# Side-chain changes in a nanobody against an archaeal MoaD/ThiS family protein

The site on this MoaD/ThiS family protein from a Euryarchaeota archaeon poses a problem of mixed chemistry. Aromatic rings and a proline, which suit nonpolar partners, lie among threonines and glutamates, which need hydrogen bonds from water or from a binder. All structures and outcomes described here were computed rather than measured.

Target sequence: MGMNKLKFTLKLFASFREAFGNSSVEYEMPEGSTAGDLVEEVLTTFPSLERFRGHVVVTINKQSVSPEIKVEEGDEVSILPPVSGG

Starting binder, a 116-residue nanobody: EVQLQASGGGLVQAGGSLRLSCAASRSIDNVLADGWYRQAPGKQRELVASISAPGNPYYPDSVKGRFAISRDNAENTVYLQMNSLKPEDTAVYYCNTRTTTGEDFWGQGTQVTVSS

Backbone model:
Amino acid sequence: MGMNKLKFTLKLFASFREAFGNSSVEYEMPEGSTAGDLVEEVLTTFPSLERFRGHVVVTINKQSVSPEIKVEEGDEVSILPPVSGG
Amino acid sequence: EVQLQASGGGLVQAGGSLRLSCAASRSIDNVLADGWYRQAPGKQRELVASISAPGNPYYPDSVKGRFAISRDNAENTVYLQMNSLKPEDTAVYYCNTRTTTGEDFWGQGTQVTVSS
């Protein structure tokens, strides 16, 4: 029995979509993982996205969340760069 | 369990070329990115090339224009072509594959030595 993984849909926009090569993937993380853990994993995997550190937007089920919020099994999670301030 | 085997290192004169290979023991599902890292004595391990699942490469400035990463999915192998080698490229080179399922596979390393 698998017992230490979350599985969720990860939606990807803009530069994140380009890095992953998909607009959506099924993603797995350890149970108890947070939005911040997701961002850290993504930025370390794709160094070209490091420029967004500290400014990445995460939504869970269409609501923006702070980094300490936990992801749950089956969530719809989105990851986006910051809105342009010009 | 997937194992990565890095090979192709050796001794080469400055200005020369080497091609490193990173062979996986079987195909890896759900790849996010493949990468090559290096570590010289007394220094921290540093990324020298990565290639994302869709095939987009990334290089730090220290090797840009000299190194090229590529992937051959039919052979389960990732390559690093190193041209115009310099003594400061001397290091142990390690390959790595990260997946959407949280896996982080590392090869054992291959020594590259560039003589002046």

Residues are numbered sequentially along each chain, not by an antibody scheme.

In the starting model, binder L32 in CDR1 lay against target F20, Y27, T45 and F46. The binder's CDR2 and framework L47 covered target A19 to G21 and F46 to S48, while its CDR3 met target Y27, E28, T44 and T45. Each trial changed the best design so far, and its changes were carried forward only if the variant scored above that design.

## Trial 1: Y58I/R98K

The Y58I/R98K variant scored far below the starting design. Binder Y58 in CDR2 had rested on target P47 and S48, and R98 in CDR3 had hydrogen-bonded to target T44 and T45. Isoleucine lacks a flat ring to lay against proline, and lysine keeps the charge but offers fewer hydrogen-bond donors. Either loss may explain why no reliable binding pose emerged.

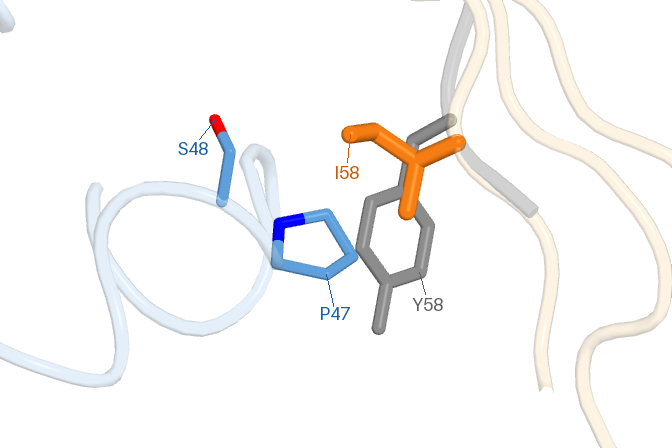
Y58I beside target P47 and S48, with the old side chain in gray, the new one in orange and target residues in blue. Dashes in these pictures mark polar contacts in a single prediction; the description keeps to bonds found in a majority of the models.

## Trial 2: L32D/G102F

With L32D/G102F, computed binding went down sharply, and the model could not place the binder with confidence. Aspartate replaced the leucine that had touched three target aromatic rings, where burying a charge would probably be costly. Phenylalanine also added bulk in CDR3, where glycine had only grazed target E28.

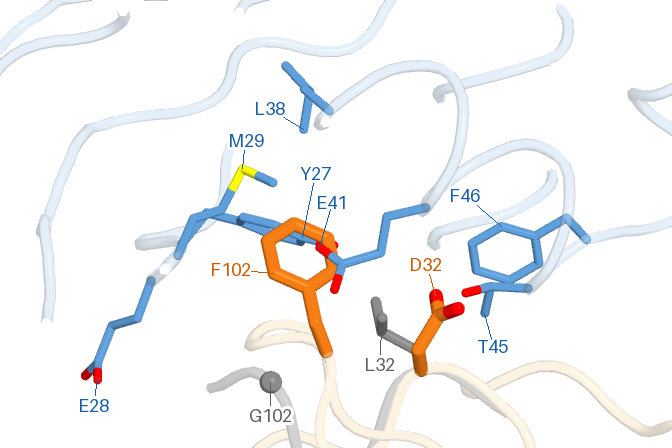
L32D/G102F laid onto the earlier pose, with target Y27, E28, M29, L38, E41, T45 and F46.

## Trial 3: Y58R/R98V

Y58R/R98V scored far below the starting design. A flexible cation replaced the binder's ring on target P47 and S48, while valine had no side-chain donors for target T44 and T45. The pose was uncertain, so neither new residue could be assigned contacts.

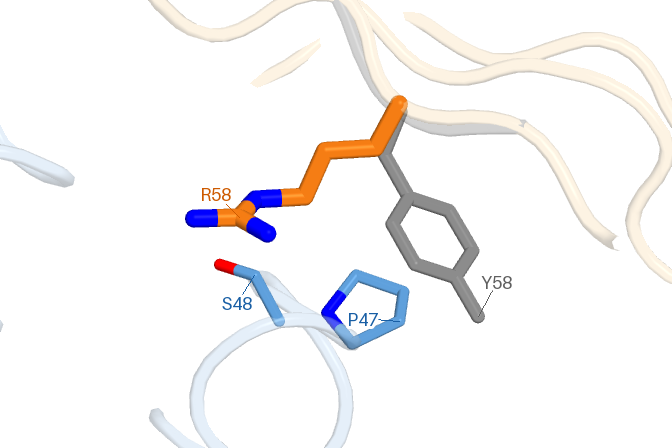
Y58R laid onto the earlier pose, next to target P47 and S48.

## Trial 4: A53S/Y58M

Computed binding went down steeply for A53S/Y58M, with no dependable pose. Binder A53 in CDR2 had only brushed target F20, a ring with little to offer a serine hydroxyl. Methionine kept binder position 58 hydrophobic, but its flexible chain may have covered target P47 less well than tyrosine.

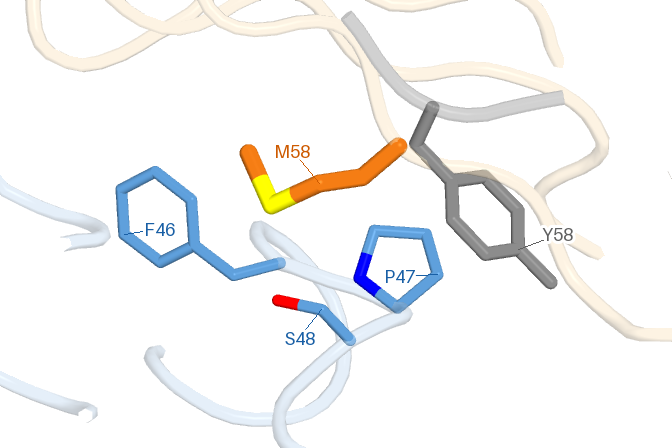
Y58M with target F46, P47 and S48.

## Trial 5: P54K/R98K

The P54K/R98K pair scored far below the starting design and gave no trustworthy complex. Binder P54 in CDR2 had fitted against target A19, F20 and G21. Lysine put a charge at this largely nonpolar contact and may have loosened the loop, while the second lysine replaced the arginine bonded to target T44 and T45.

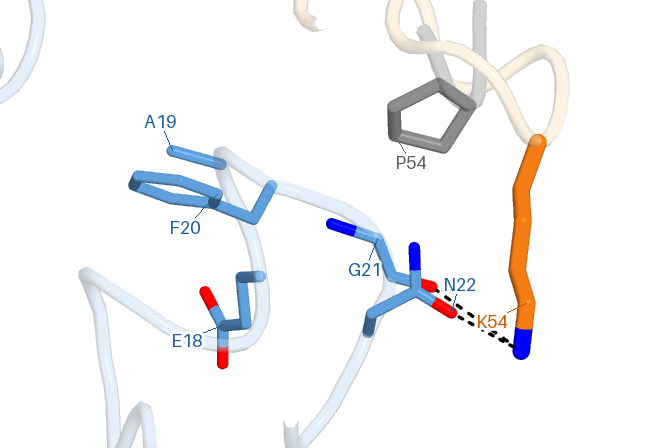
P54K with target E18, A19, F20, G21 and N22.

## Trial 6: R98L/T100N

R98L/T100N sent computed binding far down, leaving the pose unresolved. Leucine could not reproduce the arginine's side-chain hydrogen bonds. Binder T100 in CDR3 had leaned on target Y27 and formed a backbone-to-backbone hydrogen bond with target E28. Asparagine has the same backbone groups, but may favor an extended conformation less than β-branched threonine does.

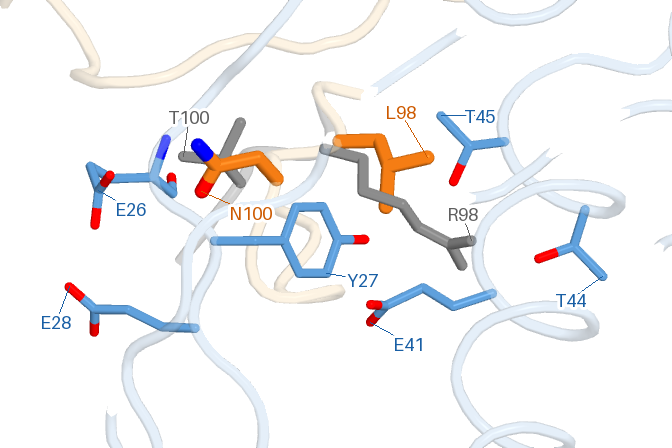
R98L/T100N laid onto the earlier pose, with target E26, Y27, E28, E41, T44 and T45.

## Trial 7: S52F/G102R

S52F/G102R scored far below the starting design, without a convincing pose. Binder S52 in CDR2 already touched target F46, so a whole ring may not have fitted there. Arginine at binder position 102 might have complemented target E28, but the pair showed no benefit, and crowding at either position was possible.

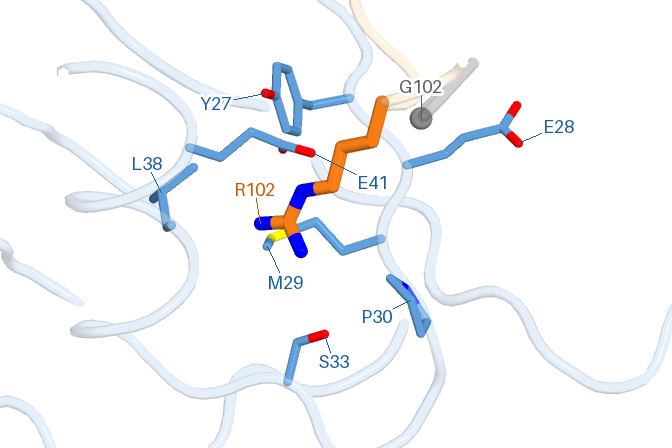
G102R laid onto the earlier pose, with target Y27, E28, M29, P30, S33, L38 and E41.

## Trial 8: A33Y/S50G

For A33Y/S50G, computed binding went down by a wide margin and the binder's placement became uncertain. Binder A33 in CDR1 had lightly touched target T45 and F46, and S50 in CDR2 had just reached target P47. Tyrosine may have been too large for the gap, or glycine may have weakened the strand supporting CDR2.

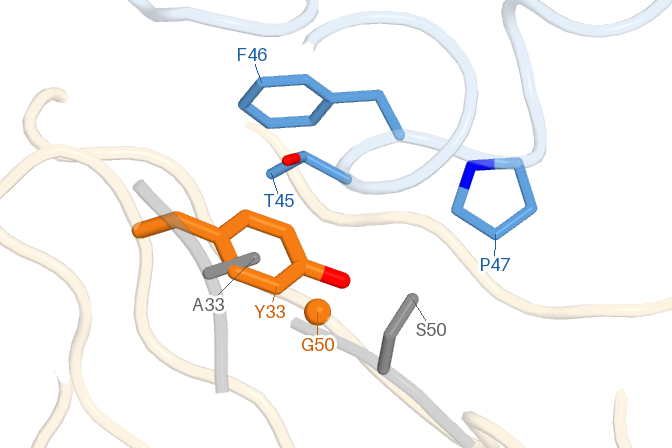
A33Y/S50G with target T45, F46 and P47.

## Trial 9: Y58M/R98L

The combination Y58M/R98L scored far below the starting design, and no firm pose was found. It removed both the binder's ring on target P47 and its guanidinium group near target T44 and T45. Two aliphatic side chains apparently could not stand in for that mix of shape and polarity.

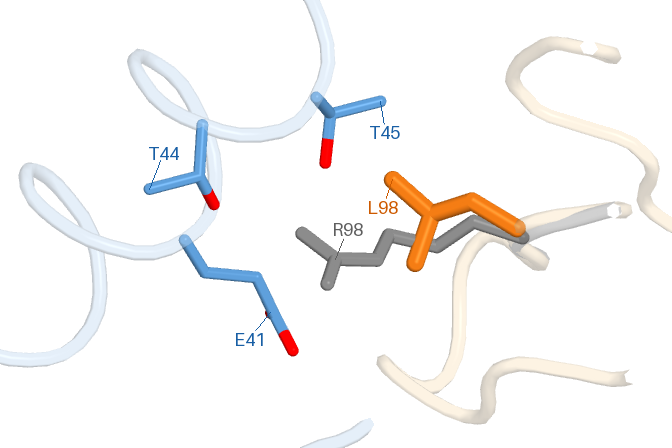
R98L laid onto the earlier pose, with target E41, T44 and T45.

## Trial 10: S50K/P54I

Computed binding went far down with S50K/P54I, and the binder adopted a different pose. Binder K50, replacing the serine near target P47, formed salt bridges with target E72 and D75, hydrogen-bonded to the E73 backbone and lay against G74. Binder I54 merely skimmed target K62, whereas proline had covered target A19 to G21. The new charge pairs apparently did not make up for leaving the original site.

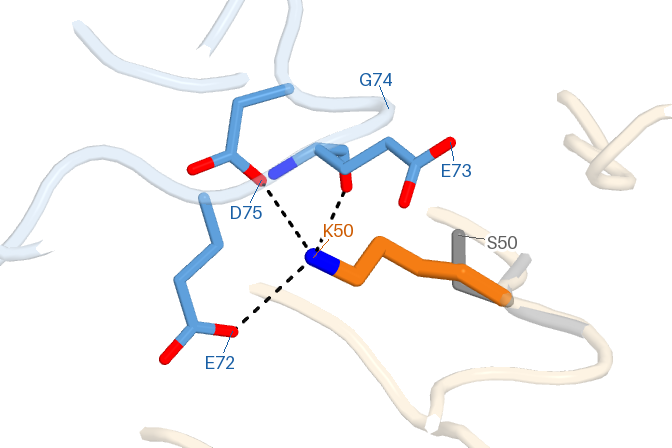
S50K, with the old binder laid onto the new pose, beside target E72, E73, G74 and D75.

## Trial 11: Y58I/R98G

Y58I/R98G scored far below the starting design and yielded no reliable pose. Isoleucine again replaced the ring on target P47 and S48. Glycine removed the side chain that had met target T44 and T45, and may also have made CDR3 more mobile.

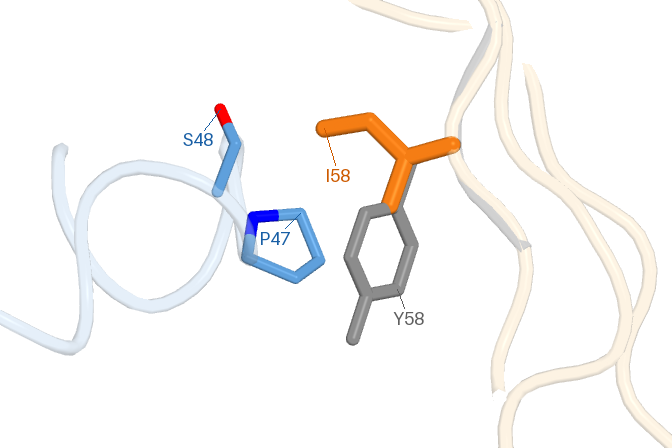
Y58I laid onto the earlier pose, beside target P47 and S48.

## Trial 12: N30G/N56D

With N30G/N56D, computed binding went up, and this variant became the best design so far. Binder position 30 in CDR1 had no persistent target contact before or after. Position 56 in CDR2 only grazed target E18 as either residue, and a second carboxylate there would not be expected to help.

Elsewhere, binder R98 gained packing against target T44, although it now hydrogen-bonded only to T45. The changed residues' own contacts did not explain the gain, which may have come from a shift in loop conformation.

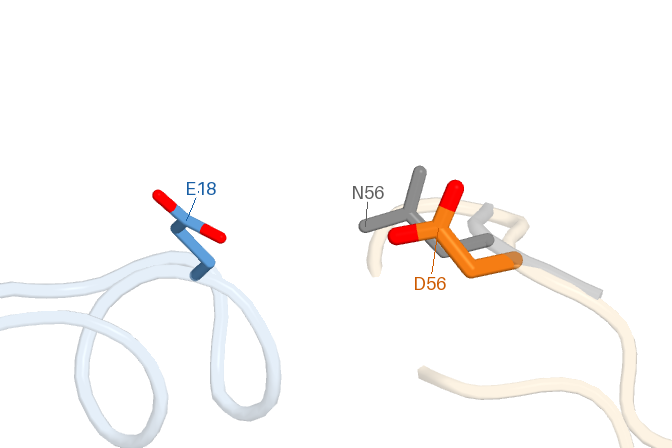
N56D beside target E18.

## Trial 13: Y58R/R98F

Added to the N30G/N56D design, Y58R/R98F scored far below it, with no credible pose. Arginine displaced the tyrosine resting on target P47. Phenylalanine preserved a flat group at binder position 98, but could not donate the hydrogen bond to target T45 and probably fitted the threonines differently.

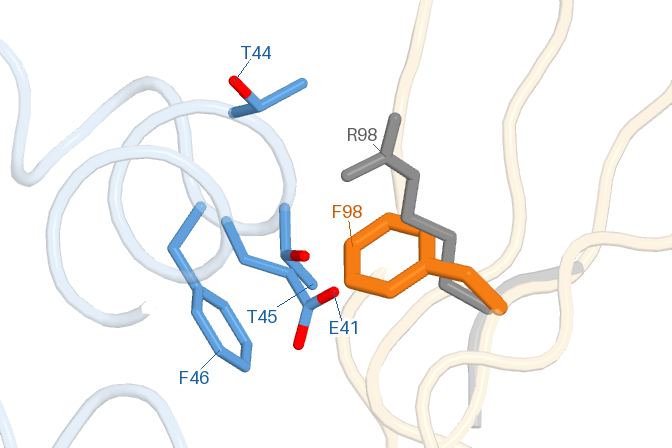
R98F laid onto the earlier pose, with target E41, T44, T45 and F46.

## Trial 14: S52F/A53M

S52F/A53M drove computed binding far down, and the complex could not be modelled confidently. Two small neighboring binder residues, one against target F46 and one at the edge of target F20, both became bulky. Hydrophobic groups suit such rings chemically, so lack of room was a plausible cause.

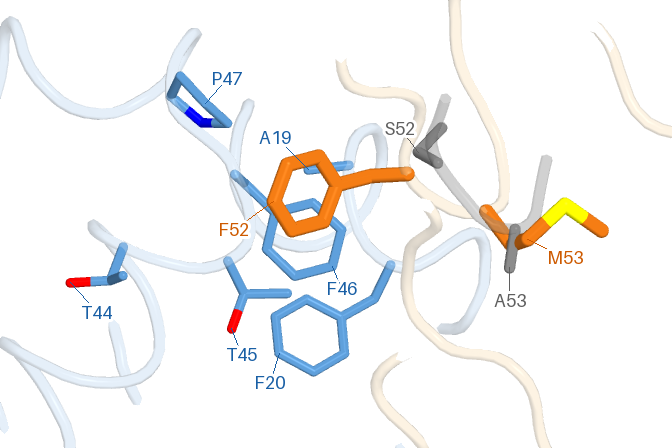
S52F/A53M laid onto the earlier pose, with target A19, F20, T44, T45, F46 and P47.

## Trial 15: R98T/T100S

The R98T/T100S variant scored far below the best design so far and lacked a settled pose. Threonine was probably too short to reach across target T44 and T45 as arginine had. Serine kept a hydroxyl at binder position 100 but lost the branch that may have steadied its backbone bond to target E28.

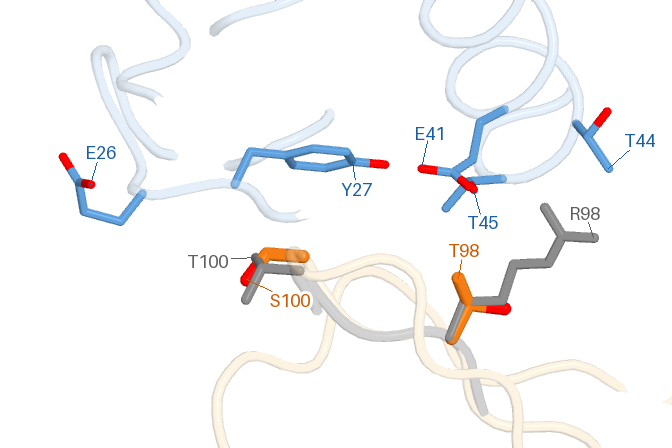
R98T/T100S laid onto the earlier pose, with target E26, Y27, E41, T44 and T45.

## Trial 16: Y58V/T101V

Computed binding went down heavily for Y58V/T101V, leaving the pose in doubt. Valine offered target P47 much less surface than tyrosine. Binder T101 in CDR3 had packed against target E28 and made a backbone hydrogen bond with target K5. Valine kept its shape but lost the hydroxyl, which may matter in these charged surroundings.

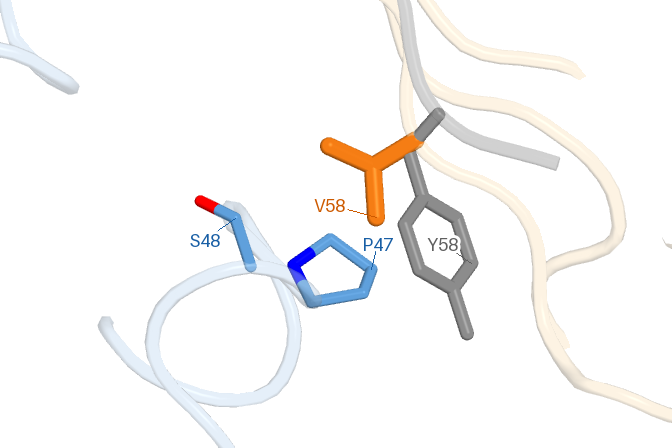
Y58V beside target P47 and S48.

## Trial 17: S52T/G102S

S52T/G102S scored above the N30G/N56D design and was kept. Binder T52 preserved the contact with target F46 while adding only a methyl group. Where glycine had scarcely reached target E28, binder S102 hydrogen-bonded to the E28 backbone and to target E41. Binder Y58 also regained its contact with target S48. The serine's new bonds offered a plausible explanation, though neither change was tested alone.

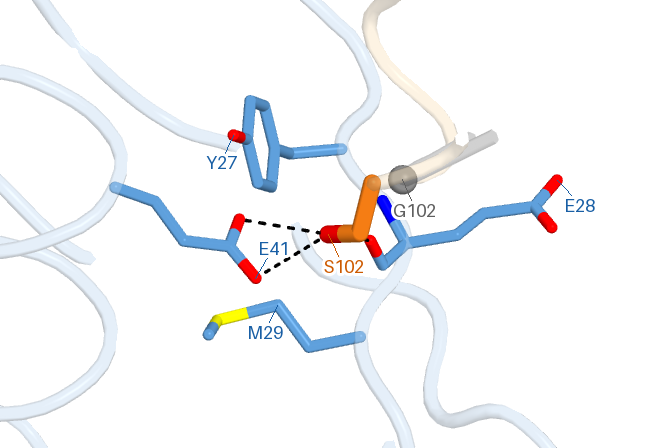
G102S with target Y27, E28, M29 and E41.

## The resulting design

The best design overall carried N30G/S52T/N56D/G102S. It scored far above the starting design, and its interface was predicted with confidence.

Final sequence: EVQLQASGGGLVQAGGSLRLSCAASRSIDGVLADGWYRQAPGKQRELVASITAPGDPYYPDSVKGRFAISRDNAENTVYLQMNSLKPEDTAVYYCNTRTTTSEDFWGQGTQVTVSS

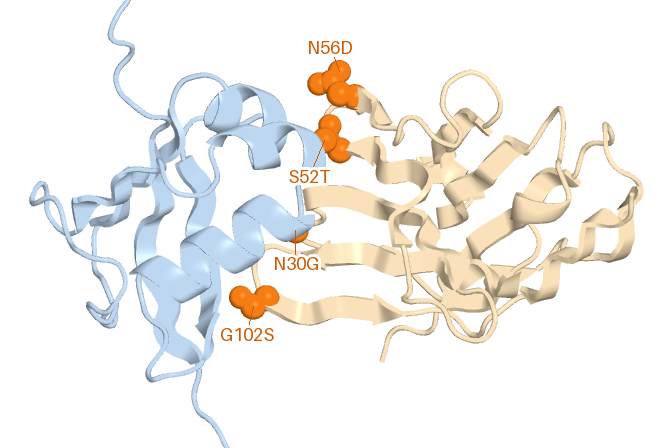
The whole final complex, with the target in pale blue, the binder in pale orange and side chains that differ from the start as orange spheres.

## What this target wants from a binder

The predictions favor close nonpolar contacts over the target's aromatic and proline surface. These came from binder L32 on target F20, T45 and F46, binder P54 on target A19 to G21, binder L47 and S50 on target P47, and binder Y58 on target P47 and S48. Against target F46, they favor a compact residue such as threonine at binder position 52.

In CDR3, they favor keeping R98 against target T45, although its hydrogen bonds were absent from the final model, so shape and reach may matter too. Small hydroxyl-bearing residues suited the polar edge, where binder T100 and T101 made backbone hydrogen bonds with target E28 and K5, and binder S102 bonded to target E28 and E41.

The predictions argue against replacing binder Y58 or R98, placing charge at binder positions 32, 50 or 54, and adding bulky groups at 33, 52, 53 or 102. Because every change was made as part of a pair, these preferences remain inferences about each individual position.